Scientist: This site on the Arm DNA-binding domain-containing protein from Muribaculaceae mixes greasy helix and strand side chains with polar and charged ones. How can a nanobody cover the former without stranding the latter away from water?

The target is: MSKSTLKIRFFLRRNHVYADGTCCIMTRITINGENTNFSSKLNVNPKLWDTKQGKVSGKSKVATELNGLMSDMESSIRQMYFDSTTVRDSRYSLKK

The starting nanobody, numbered sequentially along its chain, is: QVKLEESGGGSVQAGGSLRLSCAASGHISSIPVMGWFRQVPGKEREGVARILTTTGYTWYADSVRDRFTISQDNAKNTVYLQMNSLKLEDTAIYYCTLNEKYYGPDSLKNAVWGQGTQVTVSS

Predicted structure:
């Protein structure tokens, strides 16, 4: 039986540091166990990255803005996928 | 406010190709998802292809995967849908859409929609 699972994680590409000391934040999408990685086009000082949680640590303006952008990106990806996999399934809140 | 200008529709024989364009103008304030939905009269709109424009991540409906390619030119705020190997069932009105962010299950009603472009595939 095919079961749709969608997992979205963020991690740093630590093997390349830009001239300003930042690293690229990567997006990993896992669909039914298969991974796709791509650049989020966001950069962060690696000293601010919480690897365990996959987000920027602290409550600074930078952390709040980057975590907000990552949250918005995750929501957009889920919407792209949701429209594809649930158009005919009314159990996912489409009351039409 | 954001406006969408669509072009490129028309008629083609089965097996042929068409390319749709959608140019966005105005202020875009977040991480937009752009893409295409289509509608056969009397039926619900269905997603065709979508792109997360800040990253280039793409999604395709299974019915068009490997035949259609969505791409972008960020310098012009324009997305393109290259439609190859067209089939009779691809006949529909194609709507460009732009969403600035997810607003929950009704987010498409808050999307910007283009005017629609007719695509007709004949045998």

Colleague: We can compare each candidate with the parent, the best design so far. All structures and effects come from computed predictions, and none is confirmed by experiment.

Scientist: What does Y57S do in the binder's CDR2?

Colleague: It is predicted to impair binding severely. Y57 lies against the target's I29, F38, I77 and M80, whereas the serine candidate has no reliable placement. Serine is probably too small and polar for that hydrophobic patch.

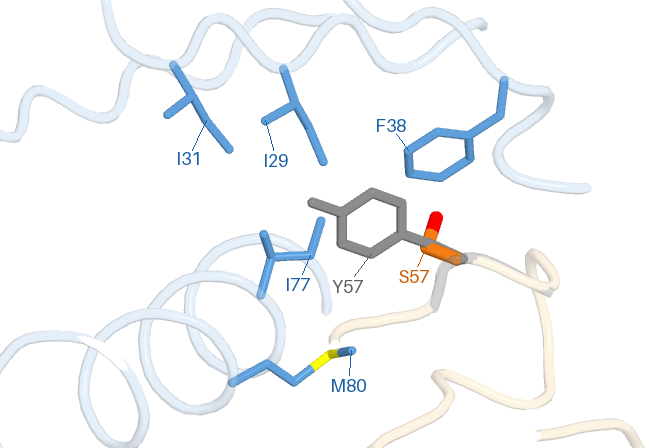
Y57S overlaid on the parent's pose, with the old side chain gray, the new orange, and target residues including I29, F38 and M80 blue. Each close-up shows one of several predicted models, with close polar atoms joined by dashes; the text follows the consensus of the predictions, so the two can differ.

Scientist: And I31N/Y57F/K109S?

Colleague: That combination is predicted to be very harmful. The binder's I31 touches target M73, Y57 covers the hydrophobic patch, and K109 has no lasting contact. With the new complex uncertain, no single replacement can be blamed.

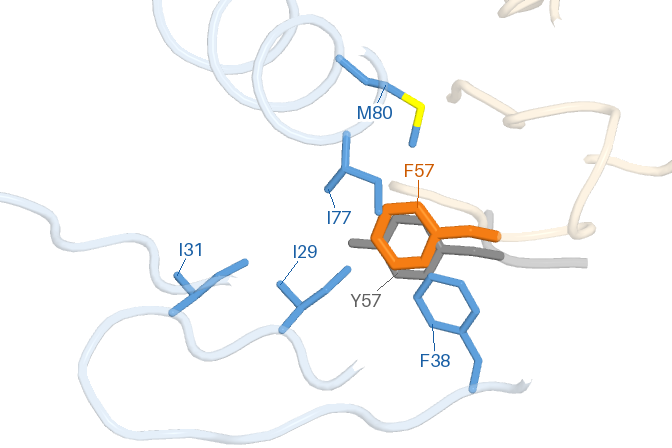
Y57F beside target I29, F38, I77 and M80.

Scientist: How about D106P in CDR3?

Colleague: It is predicted to impair binding. D106 has no consistent partner, so contacts don't explain this. The candidate's placement is unclear; perhaps proline restricts the loop's shape.

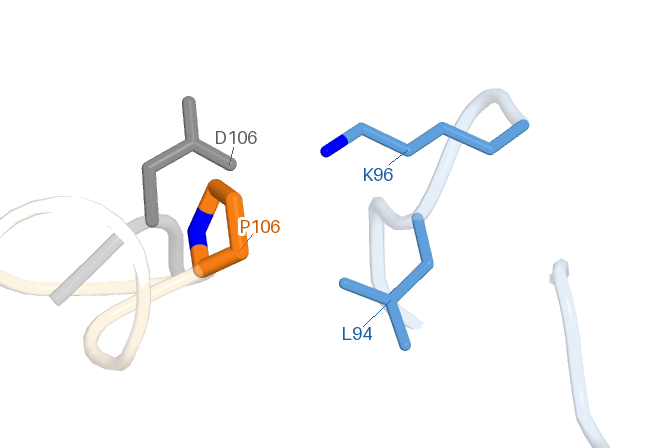
D106P overlaid on the parent's pose, near target L94 and K96.

Scientist: What about T55Y/S107Y/L108E?

Colleague: Together they are predicted to be very harmful, and no dependable complex emerges. In the parent, T55 meets target F38, S40 and M73, S107 hydrogen-bonds to Q79, and L108 touches D83. Crowding by tyrosine or repulsion between glutamate and D83 could contribute.

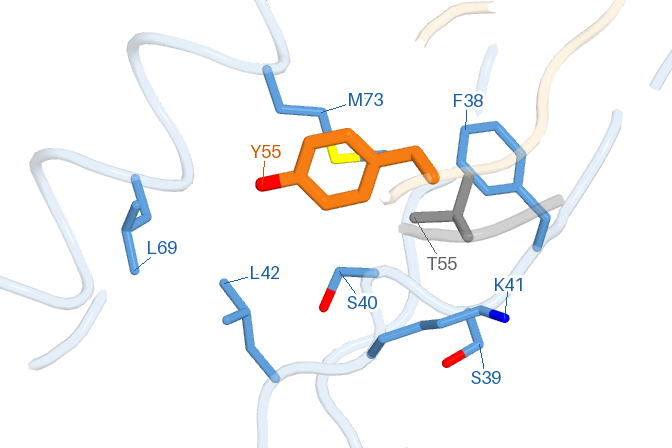
T55Y near target F38, S40 and M73.

Scientist: And Y102K in CDR3?

Colleague: That is predicted to be harmless, without enough benefit to keep. Tyrosine rests on target S75 and Q79, which lysine only grazes. New contacts may compensate: the binder's I31 backbone hydrogen-bonds to S76, and its Y103 reaches R78 and F82.

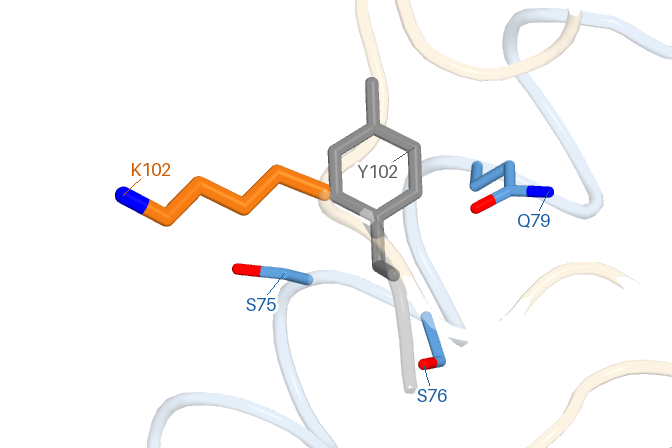
Y102K beside target S75, S76 and Q79.

Scientist: What happens with R50Y/Y57H/G104T?

Colleague: Binding is predicted to be badly impaired. The parent's R50 touches target M80, Y57 covers the patch, and G104 has no regular partner. Histidine may be too polar there, but the candidate's placement is doubtful and the effects are inseparable.

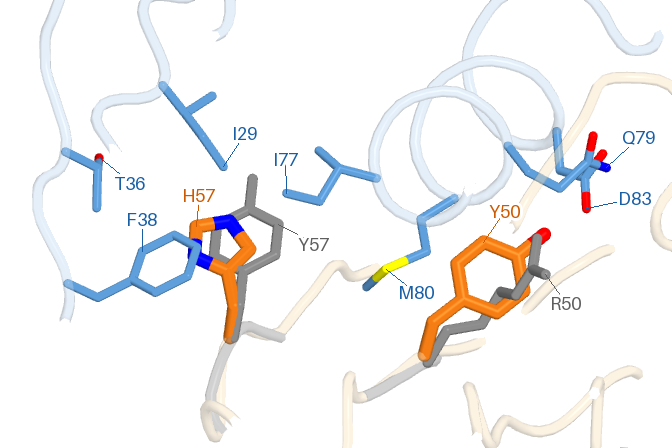
Y57H and R50Y overlaid on the parent's pose, near target F38, M80 and D83.

Scientist: How does S107Q fare?

Colleague: It is predicted to be neutral. Serine's hydrogen bond to target Q79 gives way to glutamine lying against Q79 and D83, apparently an even trade. The parent stays.

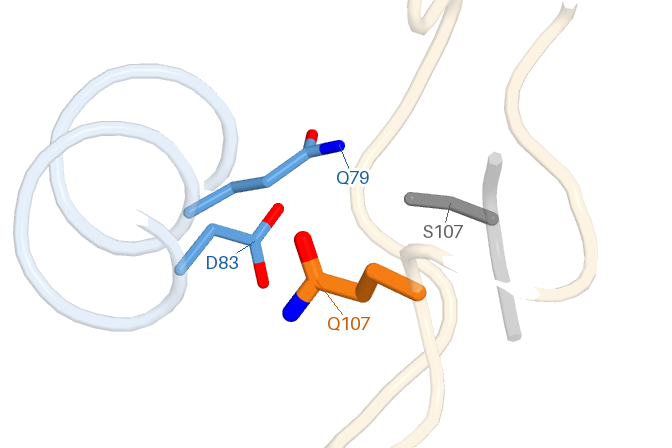
S107Q beside target Q79 and D83.

Scientist: And T54V/T55N/Y102F?

Colleague: This set is predicted to impair binding sharply. Binder T54 only brushes target K41, while T55 and Y102 sit directly on the target. Without a trustworthy model of the new complex, the cause is unresolved.

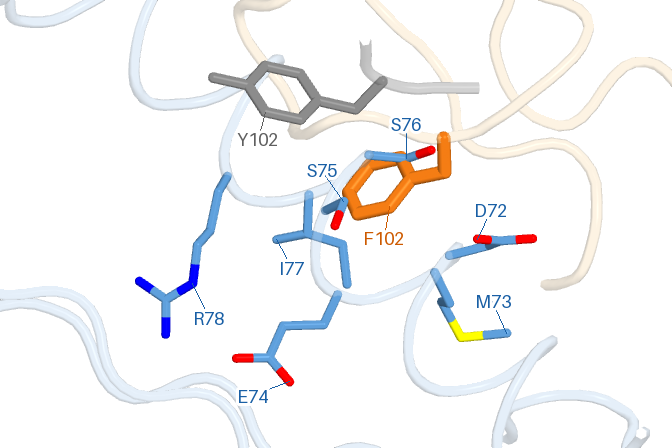
Y102F from this combination, overlaid on the parent's pose near target S75 and S76.

Scientist: What about Y102F alone?

Colleague: It is predicted to be very harmful, with no convincing placement. Tyrosine's contacts with target S75 and Q79 don't explain this, and since lysine is tolerated, the hydroxyl cannot simply be indispensable.

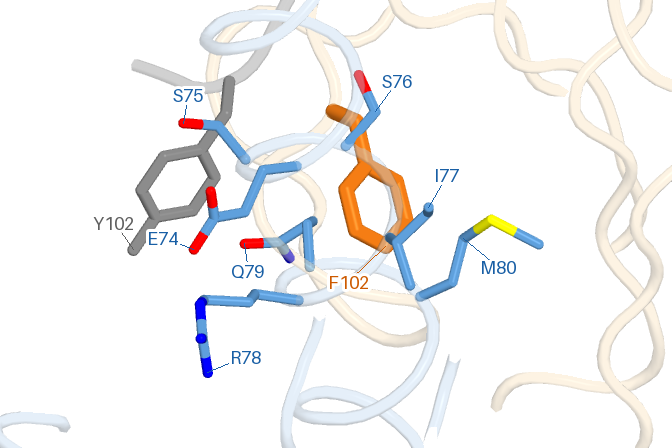
Y102F overlaid on the parent's pose, near target S75, S76 and Q79.

Scientist: And T55S?

Colleague: A large impairment of binding is predicted, and the arrangement becomes uncertain. Serine keeps threonine's hydroxyl but lacks its methyl, suggesting that nonpolar contact with target F38 and M73 matters.

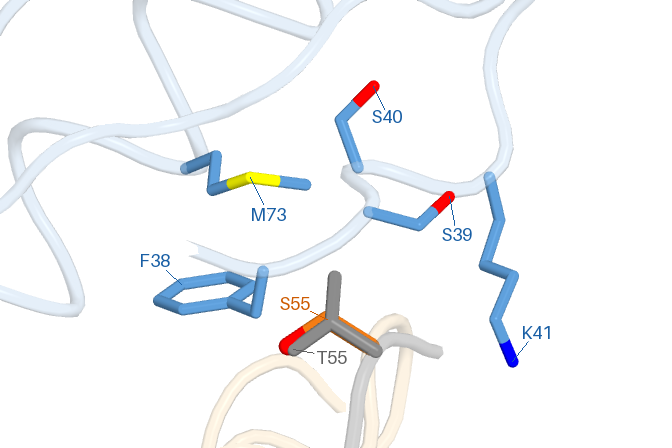
T55S near target F38, S40 and M73.

Scientist: What does S30R do in CDR1?

Colleague: It is predicted to improve binding. Serine has no steady partner, whereas arginine reaches target L69. Its long hydrocarbon stem probably suits leucine, extending the interface along the helix. This candidate becomes the parent.

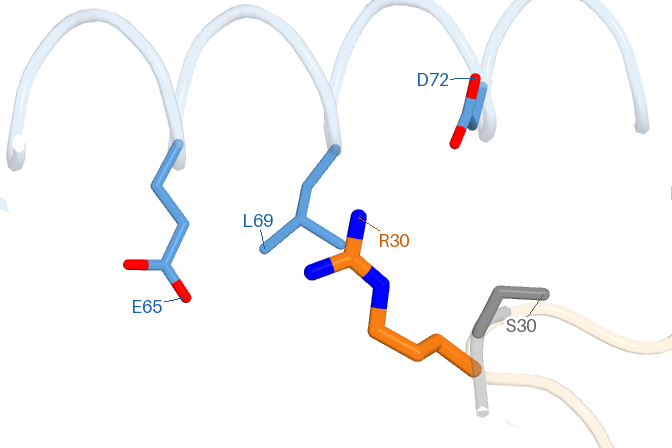
S30R near target E65, L69 and D72.

Scientist: And T55I?

Colleague: That is predicted to be helpful, and it carries forward. Isoleucine keeps threonine's contacts with target F38, S40 and M73 and adds I77, plausibly filling the hydrophobic space better. The binder also shifts: its R50 trades a hydrogen bond to S84 for a salt bridge with D83, and W59 gains M80, while I31 loses L69 and Y102 loses S75.

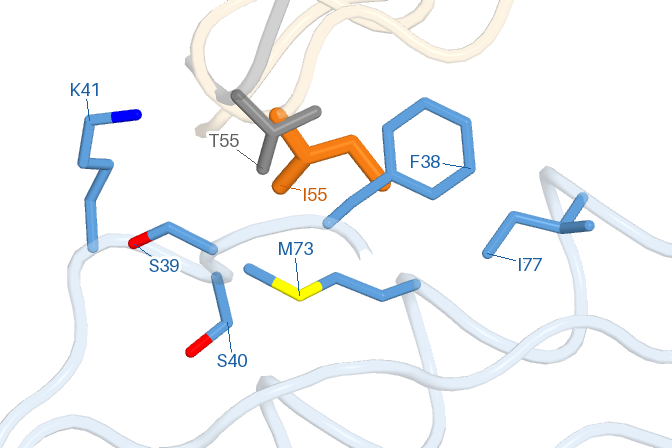
T55I among target F38, S40, M73 and I77.

Scientist: How about V33A in CDR1?

Colleague: It is predicted to impair binding greatly. Valine touches target M80, but alanine seems too short. The binder moves, and although its K101 gains D72, R50 loses its salt bridge and Y103 its hydrogen bond to D72. Valine may help seat the whole interface.

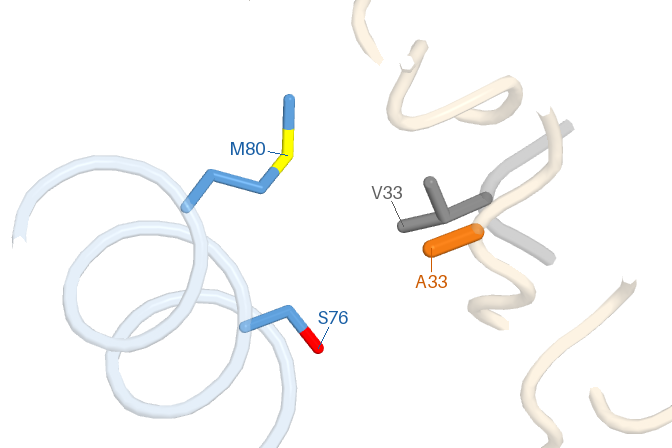
V33A near target S76 and M80.

Scientist: And L52Y in CDR2?

Colleague: The prediction is that it is very harmful. Leucine nestles against target I77 and M80, while the tyrosine candidate finds no credible fit. The larger, rigid ring may crowd the helix.

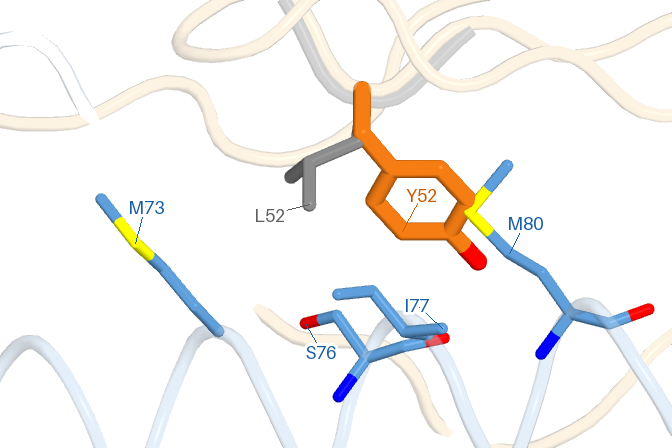
L52Y overlaid on the parent's pose, near target M73, I77 and M80.

Scientist: What about Y102M?

Colleague: It is predicted to impair binding heavily. In this parent, Y102 touches target Q79, M80 and D83 and hydrogen-bonds to D83 and Y92. Methionine keeps only Q79 and adds a backbone hydrogen bond to S76. Given the lysine and phenylalanine results, a polar tip may matter here.

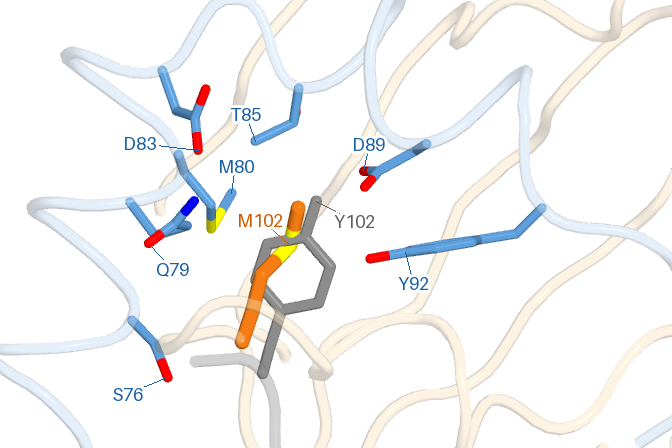
Y102M near target Q79, M80, D83 and Y92.

Scientist: And Y57M/W59L/Y103H?

Colleague: The trio is predicted to be harmful. As the binder shifts, M57 keeps the hydrophobic patch and adds target L94. L59 touches M80 and Y81 but loses tryptophan's hydrogen bond to the M80 backbone and its contacts with D83 and T85. H103 hydrogen-bonds to S75 instead of D72. Those losses may outweigh the gains, though no replacement is isolated.

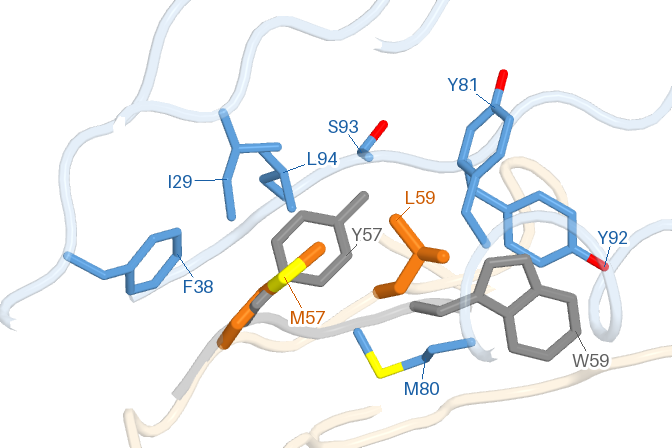
Y57M and W59L near target F38, M80, Y81 and L94.

Scientist: What does Y57K do?

Colleague: It is predicted to be very harmful, leaving no well-defined complex. Putting a charge where tyrosine meets target I29, F38, I77 and M80 would probably be costly, since none can replace the water around it.

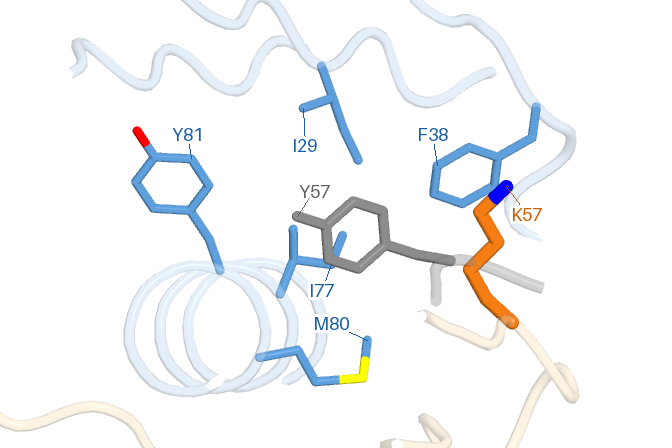
Y57K overlaid on the parent's pose, near target I29, F38, I77 and M80.

Scientist: And S29P/T54I/Y57F?

Colleague: These are predicted to improve binding, giving a new parent. Binder position 29 still has no steady contact. I54 leaves threonine's partner, target K41, for the nonpolar L42 and M73, and F57 keeps tyrosine's patch. Elsewhere, binder I31 regains L69, I55 reaches T27, and the Y102 backbone hydrogen-bonds to S76, while W59 loses D83. Wider hydrophobic coverage may explain the gain, but the credit belongs to the set.

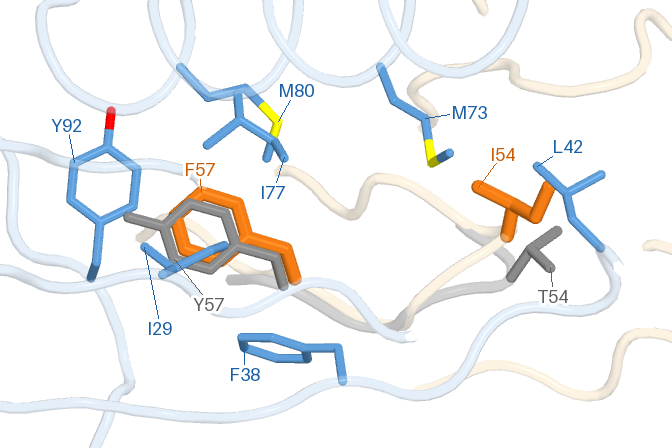
Y57F and T54I near target I29, F38, L42 and M73.

Scientist: How about K101R in CDR3?

Colleague: It is predicted to leave binding about unchanged, so lysine stays. Lysine skims target D72 and S76, whereas arginine forms a salt bridge with D72. Giving up bound water may offset that attraction.

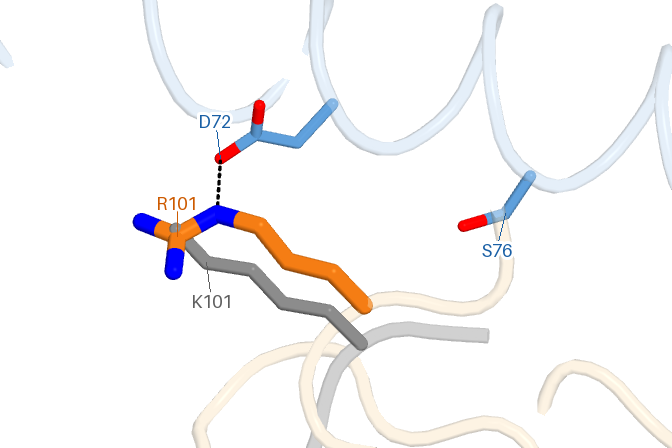
K101R near target D72 and S76.

Scientist: Which design comes out best overall?

Colleague: The one carrying S29P/S30R/T54I/T55I/Y57F. It is predicted to bind far better than the start, with moderate confidence in its interface.

Its sequence is: QVKLEESGGGSVQAGGSLRLSCAASGHIPRIPVMGWFRQVPGKEREGVARILTIIGFTWYADSVRDRFTISQDNAKNTVYLQMNSLKLEDTAIYYCTLNEKYYGPDSLKNAVWGQGTQVTVSS

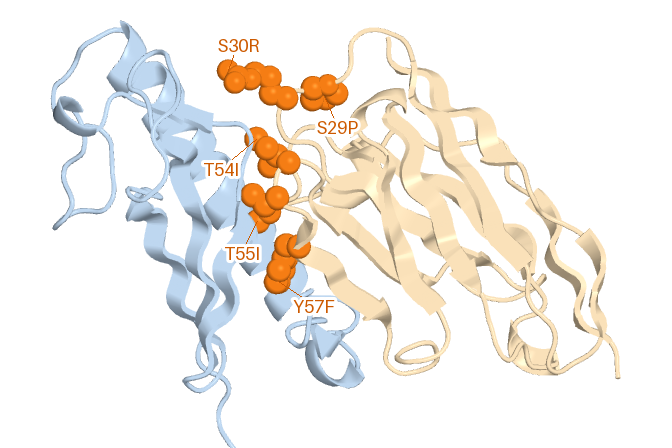
The final complex, with the target pale blue, the binder pale orange and side chains differing from the start as orange spheres.

Scientist: So what does this target want from a binder?

Colleague: The predictions favor a hydrophobic center supplied mainly by CDR2. The binder's L52, I54, I55 and F57 cover the target's I29, F38, L42, M73, I77 and M80, with binder V33 and W59 also on M80. Position 55 appears to suit a branched nonpolar side chain, and 57 a large hydrophobic ring. In CDR1, R30 and I31 extend the coverage to target L69.

Around that center, the modelled interface pairs binder R50 with target D83, and Y103 with D72, while Y102 lies on Q79 and M80. The predictions argue against shrinking binder positions 33 or 55, tyrosine at 52, small or charged side chains at 57, phenylalanine or methionine at 102, and proline at 106. An added salt bridge at the edge need not improve predicted binding.